# Nanobody swaps against a bacterial DUF1285 domain-containing protein

Target sequence: MARAGFTAISSGKIRFGKDGRWYSDDEPIPNRAICRLFSRALKVQPNGRGRLELGEDKADVTIEDTPWVVVAVEGDPARGFTVVLNDETREPLDPASLRVGAENVLYCRVKGGHEARFLRPAYYDLLRHAEPDEGGRVVLPVGGRRVPLGERPA

Starting nanobody: QVQLVESGGGLVQPGGSLRLSCAASGFFLITYTMNWVRQPPGKGLEWVSDIGPVEGTTTYADSVEGRFTIIRDNDKKMVYLQMTSLKTEDTAVYYCARGSMDGDGSGSIDGLDYEGQGTQVTVSS

Here is the predicted structure of the unmutated complex.
């Protein structure tokens, strides 16, 4: 029972949001170094659940959409692209891994095969290199291919 | 389940020393400001010290500054209060309390969440 001035919190829950933020008991964790540490330590189990172990601290992690997110894209079609992840690591973008999901959300694969959701700034980083396609769609011309990027934003 | 368990209290003479321990479980300690608060006999809670997330900036009540040291060990999920030069006015039940994640020590008991059962410190001749 909490004393005056204290608020009881019931769960101790850790979550990685689709917005790329970490949450403890549904409150955003503001410290960027902690969030980077969490994303670099995150293990994704075969059943899709997340696990985080740091010293004696151990918890299952609720992953809202993908275990990492793309926060920025660097490069150009001639040199190839690099995705910047929420843990500040960088990987070459594999254009063959690009997938447009529900609600026009773009995904790629990172960390040896896990999906990563593109946040809006990263999507626009790619969109700068895109061409119109049929029916209001856009495509990314890369490596002699025309990779779908979904519908052109209004 | 979030839990905080204090230990290390006891009877000491004025001028003596004690180290209080707080074992944390059910949450990632590294992400929170952690606090010591105390309740002297017949009085309300008063804030003693806090330490911010990660390595933590420490702050202290004027009445204990220079005598008490708050320490965190994130890997072992422990918080300590090293007390020296103890005075009879330090007699209280001491509680470990979880604060916010923003790293600004407020010097206040307001907004603290989760507290343990406390550990009694008695400073008497």
């Amino acid at each position: 029972m909490a004393r005056a001035g204290f608020t009881a919190i019931s769960s101790g829950k850790i979550r990685f949001g689709k917005d790329g933020r970490w949450y403890s008991d549904d409150e955003p964790i503001p410290n960027r170094a902690i969030c980077r540490l969490f994303s670099r330590a995150l293990k994704v189990q075969p059943n899709g659940r997340g696990r985080l172990e740091l010293g004696e601290d151990k918890a299952d992690v609720t992953i809202e959409d993908t275990p990492w997110v793309v926060v920025a894209v660097e490069g150009d079609p001639a040199r190839g692209f690099t995705v910047v992840l929420n843990d500040e690591t960088r990987e070459p973008l594999d254009p063959a891994s690009l997938r447009v999901g529900a609600e026009n959300v773009l995904y790629c694969r990172v960390k040896g095969g896990h999906e990563a959701r593109f946040l809006r700034p990263a999507y626009y980083d790619l969109l700068r290199h895109a061409e119109p396609d049929e029916g209001g769609r856009v495509v990314l011309p890369v490596g002699g291919r025309r990779v779908p990027l979904g519908e052109r934003p209004a | 389940q979030v839990q905080l368990v204090e230990s290390g209290g006891g009877l000491v003479q004025p001028g003596g020393s004690l180290r209080l321990s707080c074992a944390a479980s059910g949450f990632f300690l590294i992400t929170y400001t952690m606090n010591w608060v105390r309740q002297p006999p017949g009085k309300g809670l008063e804030w003693v010290s806090d330490i911010g997330p990660v390595e933590g900036t420490t702050t202290y009540a004027d009445s204990v500054e220079g005598r008490f040291t708050i320490i965190r060990d994130n890997d072992k999920k422990m918080v300590y209060l090293q007390m020296t030069s103890l005075k009879t006015e330090d007699t209280a039940v001491y509680y470990c309390a979880r604060g916010s994640m923003d790293g600004d020590g407020s010097g206040s008991i307001d907004g603290l969440d989760y507290e343990g059962q406390g550990t009694q410190v008695t400073v008497s001749s």

The site on the target is a mostly hydrophobic patch where a helix (Ile34, Leu37, Phe38) meets strand residues (Ile14, Leu52, Leu54, Ala59), with acidic Asp25, Glu56 and Asp57 nearby. In the starting design, binder Phe28 sits against this patch, binder Asp75 and Lys77 engage target Glu56 and Asp57, and binder Met101 lies on target Ser24 and the following loop. All structures and binding outcomes here are computed rather than measured. Numbering is sequential along each chain and follows no antibody scheme.

Trial 1. The starting design, the first running best, receives R98F and D102I. Binder Arg98 forms a salt bridge with target Asp25, while binder Asp102 only grazes target Pro30. In terms of predicted binding, the pair makes the binder inferior to the running best. The variant cannot be placed reliably on the target. Trading charged side chains for hydrophobic ones may suit this polar edge poorly, but neither swap can be singled out.

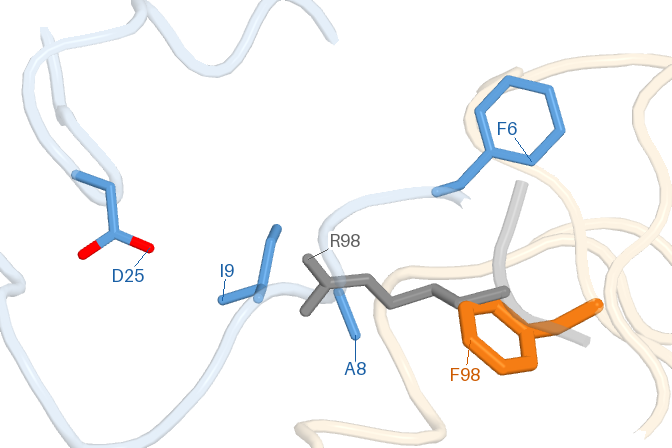
R98F near target Phe6, Ala8, Ile9 and Asp25, with the old side chain gray, the new one orange and target residues blue. These views use one predicted model apiece and draw its polar contacts as dashes; only those that persist from model to model count as bonds in the text.

Trial 2. The swaps are F28Y and Y32Q. Binder Phe28 nestles among target Ile14, Phe38, Leu52, Leu54 and Asp57 to Ala59, and binder Tyr32 hydrogen-bonds to target Ser24. If these go ahead, the running best is expected to remain by far the better binder. No dependable arrangement of the complex emerges. Burying a hydroxyl in the hydrophobic patch is one plausible cost, and losing the ring at 32 is another.

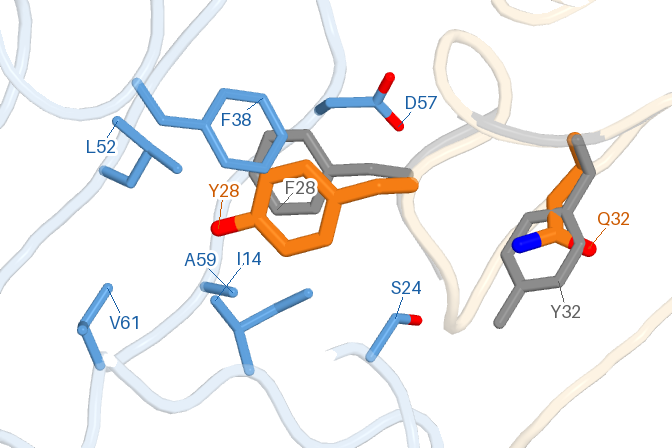
F28Y and Y32Q laid onto the earlier design's pose, near target Ile14, Ser24, Phe38 and Leu52.

Trial 3. F27H alters a binder residue that brushes target Asp57, and T31F alters one resting on target Ile34 and Phe38. The binder bearing both is predicted to stick far worse than the running best. Its placement is uncertain. A phenyl ring at 31 might crowd the helix, though the histidine could equally be responsible.

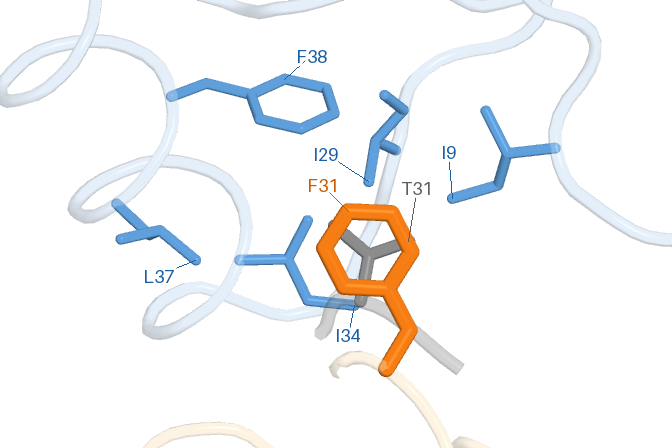
T31F beside target Ile29, Ile34, Leu37 and Phe38.

Trial 4. D102W replaces the binder aspartate that lightly touches target Pro30. For target binding, the swap is predicted to leave the binder inferior to the running best. The modelled complex is too uncertain for contacts to explain why.

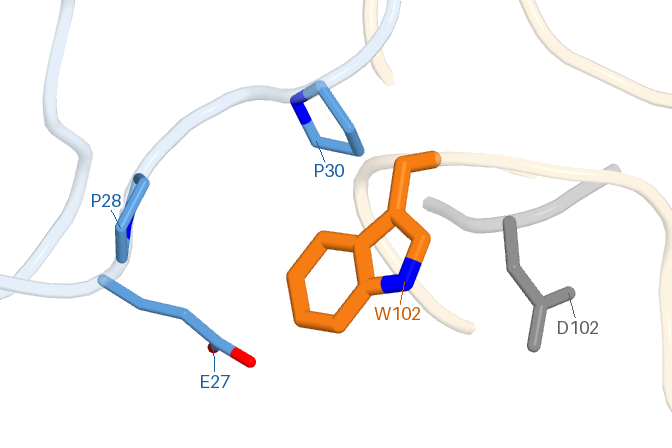
D102W with target Glu27, Pro28 and Pro30.

Trial 5. R98H changes only the binder arginine paired with target Asp25. If it goes ahead, the running best is computed to be much the better binder. The variant finds no trustworthy position on the target. Histidine is shorter and mostly uncharged, so arginine's reach or charge may matter, whether to the target or to the binder's own loop.

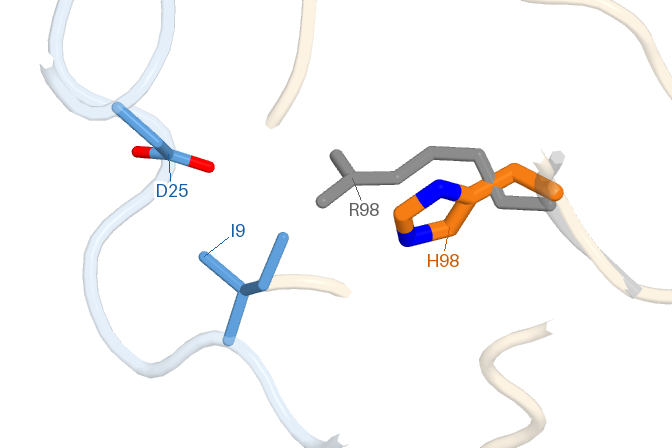
R98H laid onto the earlier design's pose, near target Ile9 and Asp25.

Trial 6. F28H replaces the binder ring in the hydrophobic patch, and L29N replaces its neighbor, which makes a backbone hydrogen bond to target Asp57. The binder bearing them is expected to hold the target far less well than the running best. No reliable binding geometry results. A smaller, polar ring probably fills the patch poorly, although its effect is not separated from that of L29N.

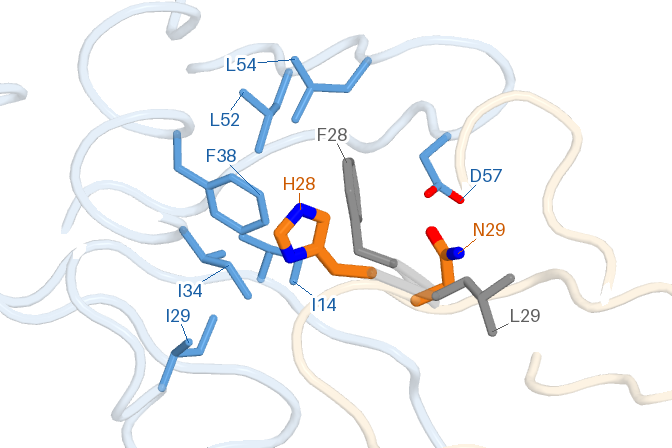
F28H and L29N laid onto the earlier design's pose, among target Ile14, Phe38, Leu52, Leu54 and Asp57.

Trial 7. The swaps are I30R and V54L. Binder Ile30 skims target Ile34, Leu37, Phe38 and Asp57, and binder Val54 leans on target Ile34. In predicted binding, the pair makes the binder far superior to the running best, and both are carried forward. Arg30 forms a salt bridge with target Asp57, lies against target Leu54 and hydrogen-bonds to its backbone. The binder's own Leu54 covers target Ala33 and Ile34. Elsewhere, binder Gly26 gains a backbone hydrogen bond with target Gly12, and binder Asp75 meets target Gly55. Charge pairing, broader helix contact or both could account for the gain.

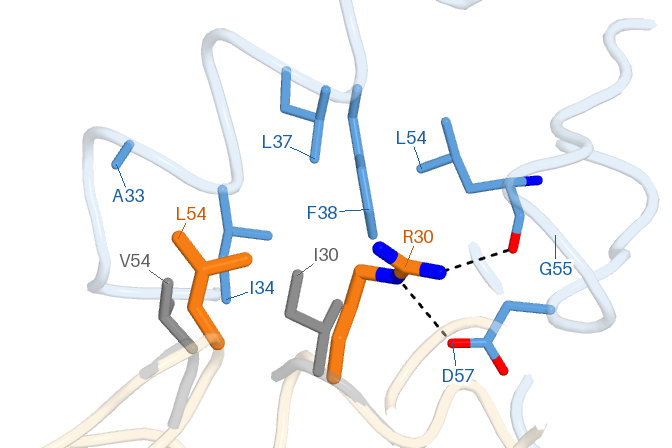
I30R and V54L with target Ala33, Ile34, Leu54 and Asp57.

Trial 8. T31L replaces the binder threonine lying against target Ile34 and Phe38. If it goes ahead, the running best is predicted to be outperformed, so the swap is kept. Leu31 touches target Ile29 and Ile34. Binder Arg30 settles against target Asp57, and binder Val37 and Leu45 meet target Phe6, while binder Gly26 loses its hydrogen bond and binder Phe28 leaves target Ile14. A flexible, nonpolar side chain likely suits these isoleucines better than threonine does, without the rigid bulk of a ring.

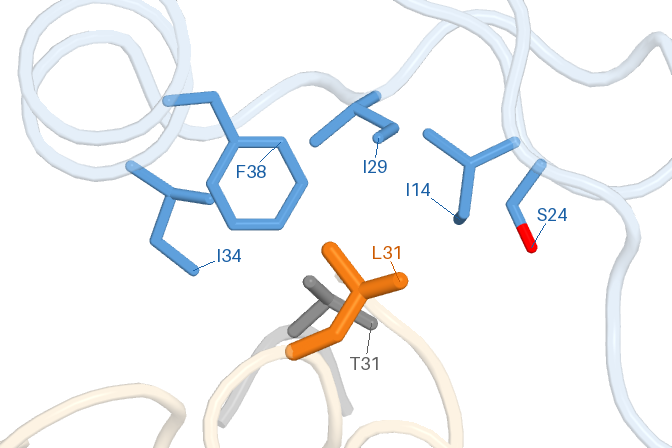
T31L among target Ile29, Ile34 and Phe38.

Trial 9. G103S adds a side chain at a binder loop position with no lasting target contact. The binder bearing it is modelled as sticking worse than the running best. Ser103 also stays clear of the target, yet binder Arg30 loses its packing against target Asp57, and binder Asp113 loses a hydrogen bond to target Thr7. The effect seems indirect, perhaps through a loop shape that favors glycine.

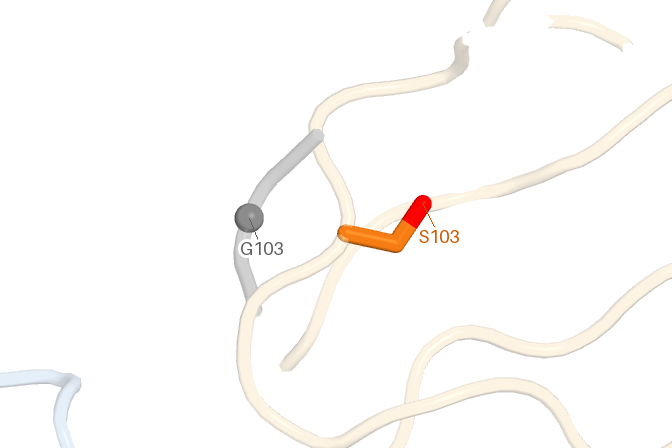
G103S, with no target residue close enough to be drawn.

Trial 10. R98F is tried alone, now that binder Arg98 has only glancing contact with target Ile9 and Ser10. In terms of computed binding, it makes the binder inferior to the running best. Phe98 rests on target Ile9, but binder Phe28 loses target Leu54, and binder Arg30 loses its packing and backbone hydrogen bond with target Asp57. There is no salt bridge at 98 to lose here, which suggests that arginine also helps hold the neighboring binder loop in place.

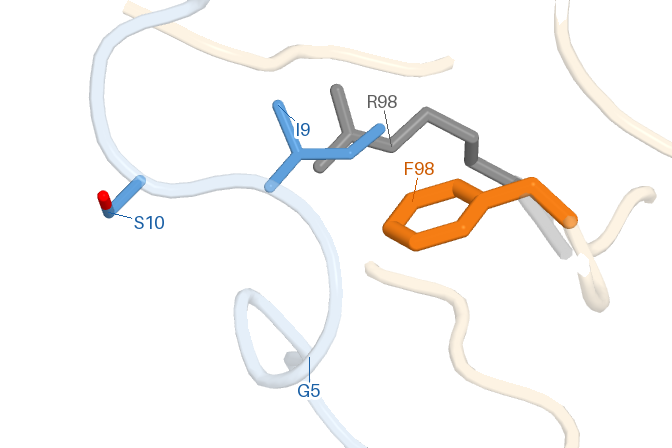
R98F beside target Gly5, Ile9 and Ser10.

Trial 11. The swaps are L29V and R30F. Binder Leu29 and Arg30 both make backbone hydrogen bonds to target Asp57, and Arg30 adds its salt bridge and its hold on target Leu54. If these go ahead, the running best is expected to be the stronger binder by a wide margin. Val29 makes no persistent contact, and Phe30 turns to target Ile34 and Phe38. Binder Phe28 trades target Lys58 for Ile14, and binder Arg98 pairs with target Asp25 again, but binder Asp75 releases target Gly55 and Glu56. Loosening along target residues 54 to 58 is the likely cost.

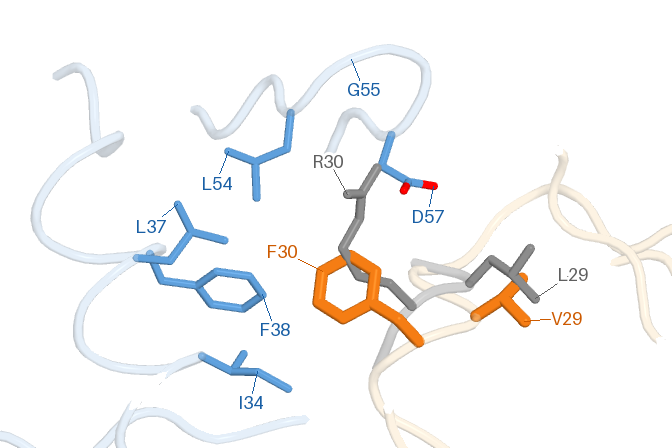
L29V and R30F with target Ile34, Phe38, Leu54 and Asp57.

Trial 12. L54F enlarges the binder residue on target Ala33 and Ile34, and A97G trims one touching target Phe6. The binder bearing both is predicted to stick much more weakly than the running best. It shifts on the target, with Phe54 keeping only Ile34. Binder positions 37, 45 and 97 all lose target Phe6, and binder Arg30 loses its backbone hydrogen bond to target Asp57. Either extra bulk at the helix or a looser framework could cause the move.

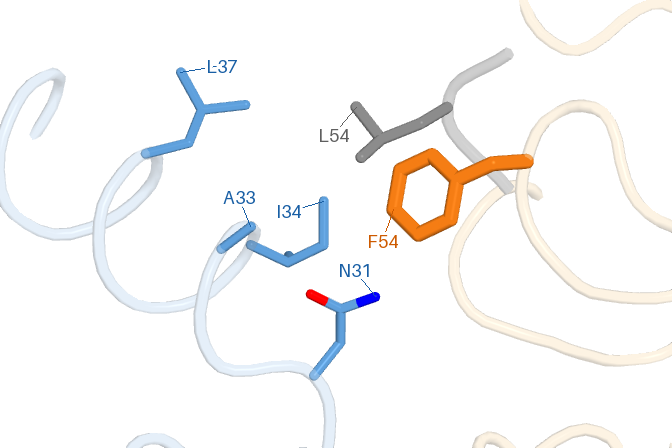
L54F near target Asn31, Ala33, Ile34 and Leu37.

Trial 13. R30I restores isoleucine where binder Arg30 grips target Leu54 and Asp57, and L54G removes the binder side chain on target Ala33 and Ile34. In predicted binding, the pair makes the binder superior to the running best, and both are carried forward. The binder repositions, with Ile30 against target Ile34 and Gly54 just grazing it. Binder Phe28 gains target Ser11 and Ile14, and binder Lys77 hydrogen-bonds to Ser11. Binder Leu31 leaves target Ile34, and binder Val37 and Leu45 leave target Phe6. Smaller side chains may let Phe28 seat more fully, offsetting the lost salt bridge, but neither swap is tested alone.

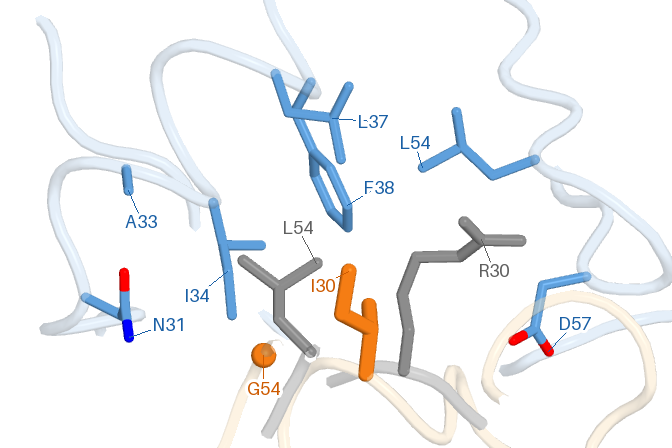
R30I and L54G with target Ala33, Ile34, Leu54 and Asp57.

Trial 14. The swaps are F28S and L31Y. Binder Phe28 fills the hydrophobic patch, and binder Leu31 now touches target Ile29 and Phe38. If they go ahead, the running best is predicted to remain far the better binder. The variant's position is unresolved. Serine would probably leave the patch unfilled, and tyrosine may be too bulky at 31.

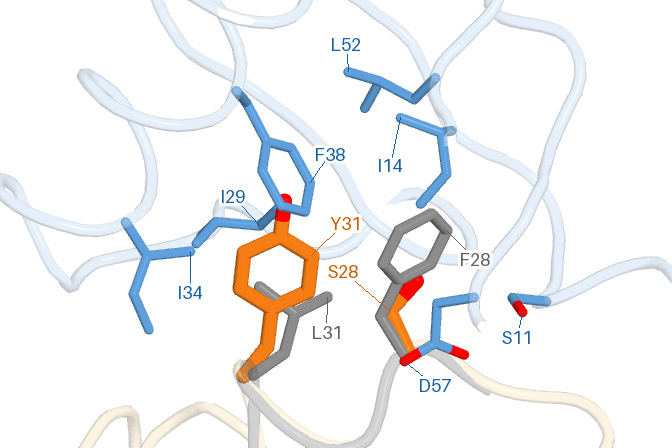
F28S and L31Y laid onto the earlier design's pose, near target Ile14, Ile29, Phe38 and Leu52.

Trial 15. F28Y alone adds a hydroxyl to the binder ring contacting target Ser11, Ile14, Phe38, Leu52, Leu54 and Asp57 to Ala59. The binder bearing it is computed to stick far worse than the running best. It moves, and Tyr28 keeps only target Ile14, Leu54, Asp57 and Ala59, while binder Lys77 loses its bond to target Ser11. This isolated swap suggests a pocket too snug and nonpolar for the hydroxyl.

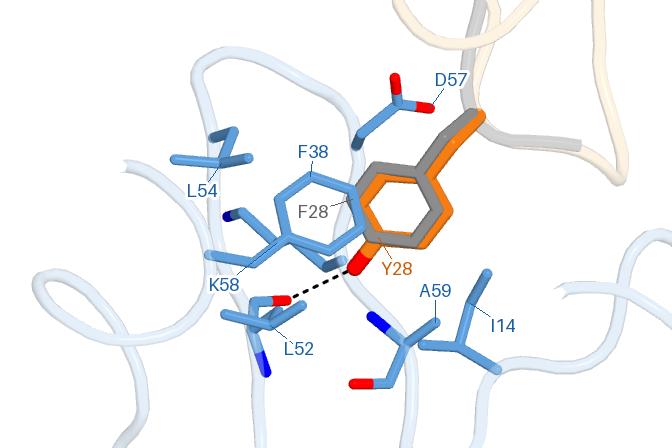
F28Y, with the old binder laid onto the new pose, among target Ile14, Phe38, Leu52, Leu54 and Ala59.

Trial 16. F28Y, at the same pocket, is combined with Y32G, which removes a binder ring now only brushing target Ser24 and Asp25. In terms of modelled binding, the pair makes the binder far inferior to the running best. The binder shifts, and Tyr28 hydrogen-bonds to the backbone of target Leu52 but misses target Ser11, Ile14 and Lys58. Gly32 has no stable contact, and binder Lys77 loses its bond to Ser11. Finding the hydroxyl a partner apparently does not repay the disturbed fit.

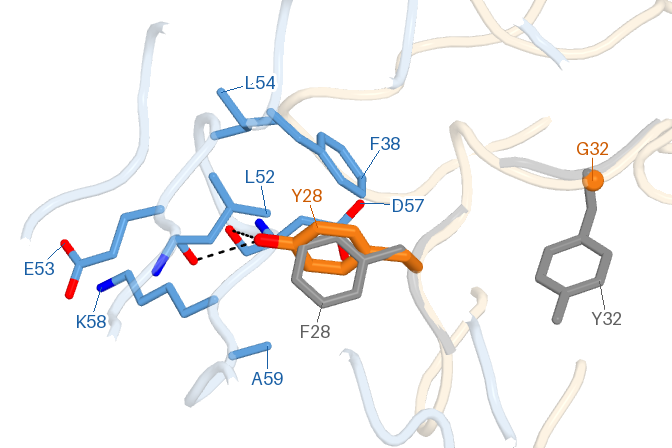
F28Y and Y32G, with the old binder laid onto the new pose, near target Phe38, Leu52, Leu54 and Asp57.

Trial 17. I30N and Y32N replace binder Ile30, which rests on target Ile34, and binder Tyr32, at the fringe of target Ser24 and Asp25. If these go ahead, the running best is expected to be much the better binder. Asn30 only skims target Ile34 and Leu37, and Asn32 makes no lasting contact. As the binder moves, its Leu31 regains target Ile34, but its Phe28 loses target Ser11 and Leu54 and its Asp75 loses target Gly55. Asparagine at 30 may offer neither isoleucine's packing nor arginine's reach, and Tyr32 may support the loop's shape.

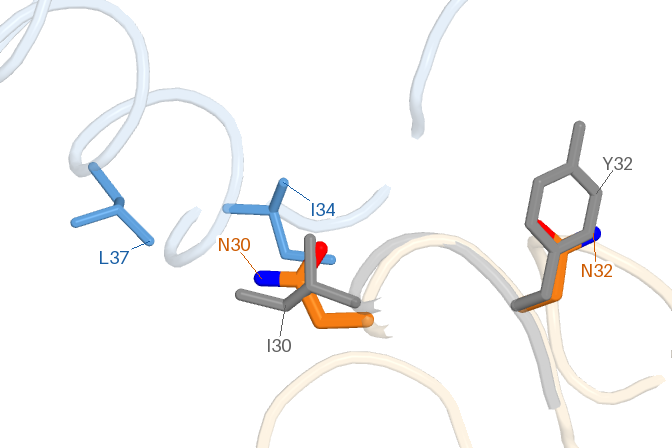
I30N and Y32N, with the old binder laid onto the new pose, beside target Ile34 and Leu37.

The overall best design comes from trial 13. It differs from the start only by T31L and V54G, is predicted to bind far better, and has a confidently modelled interface.

Final sequence: QVQLVESGGGLVQPGGSLRLSCAASGFFLILYTMNWVRQPPGKGLEWVSDIGPGEGTTTYADSVEGRFTIIRDNDKKMVYLQMTSLKTEDTAVYYCARGSMDGDGSGSIDGLDYEGQGTQVTVSS

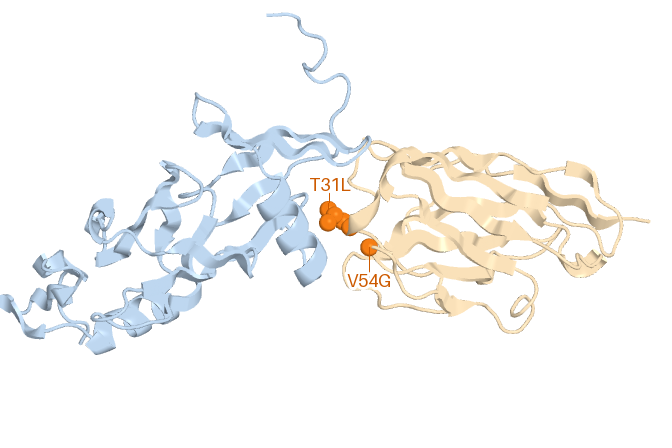
The whole final complex, with the target pale blue, the binder pale orange and side chains that differ from the start as orange spheres.

For this target, the predictions favor phenylalanine at binder position 28, seated among target Ile14, Phe38, Leu52 and Leu54, with leucine at 31 against target Ile29 and Phe38. Around that core, binder Leu29 and Asp75 supply backbone hydrogen bonds to target Asp57 and Glu56 respectively, Lys77 supplies a positive charge for Asp57, and Met101 lays a nonpolar chain over target Ser24, Glu27, Ile29 and Pro30. Binder positions 30 and 54 are best read together: arginine with leucine does well, and isoleucine with glycine does better in the design carrying Leu31. The predictions also favor keeping binder Arg98, Asp102 and Gly103, and perhaps Tyr32, despite their sparse final contacts. They disfavor polar groups at 28, even a single hydroxyl, and, on the weaker evidence of paired swaps, aromatic rings at 30, 31 or 54 and asparagine at 30.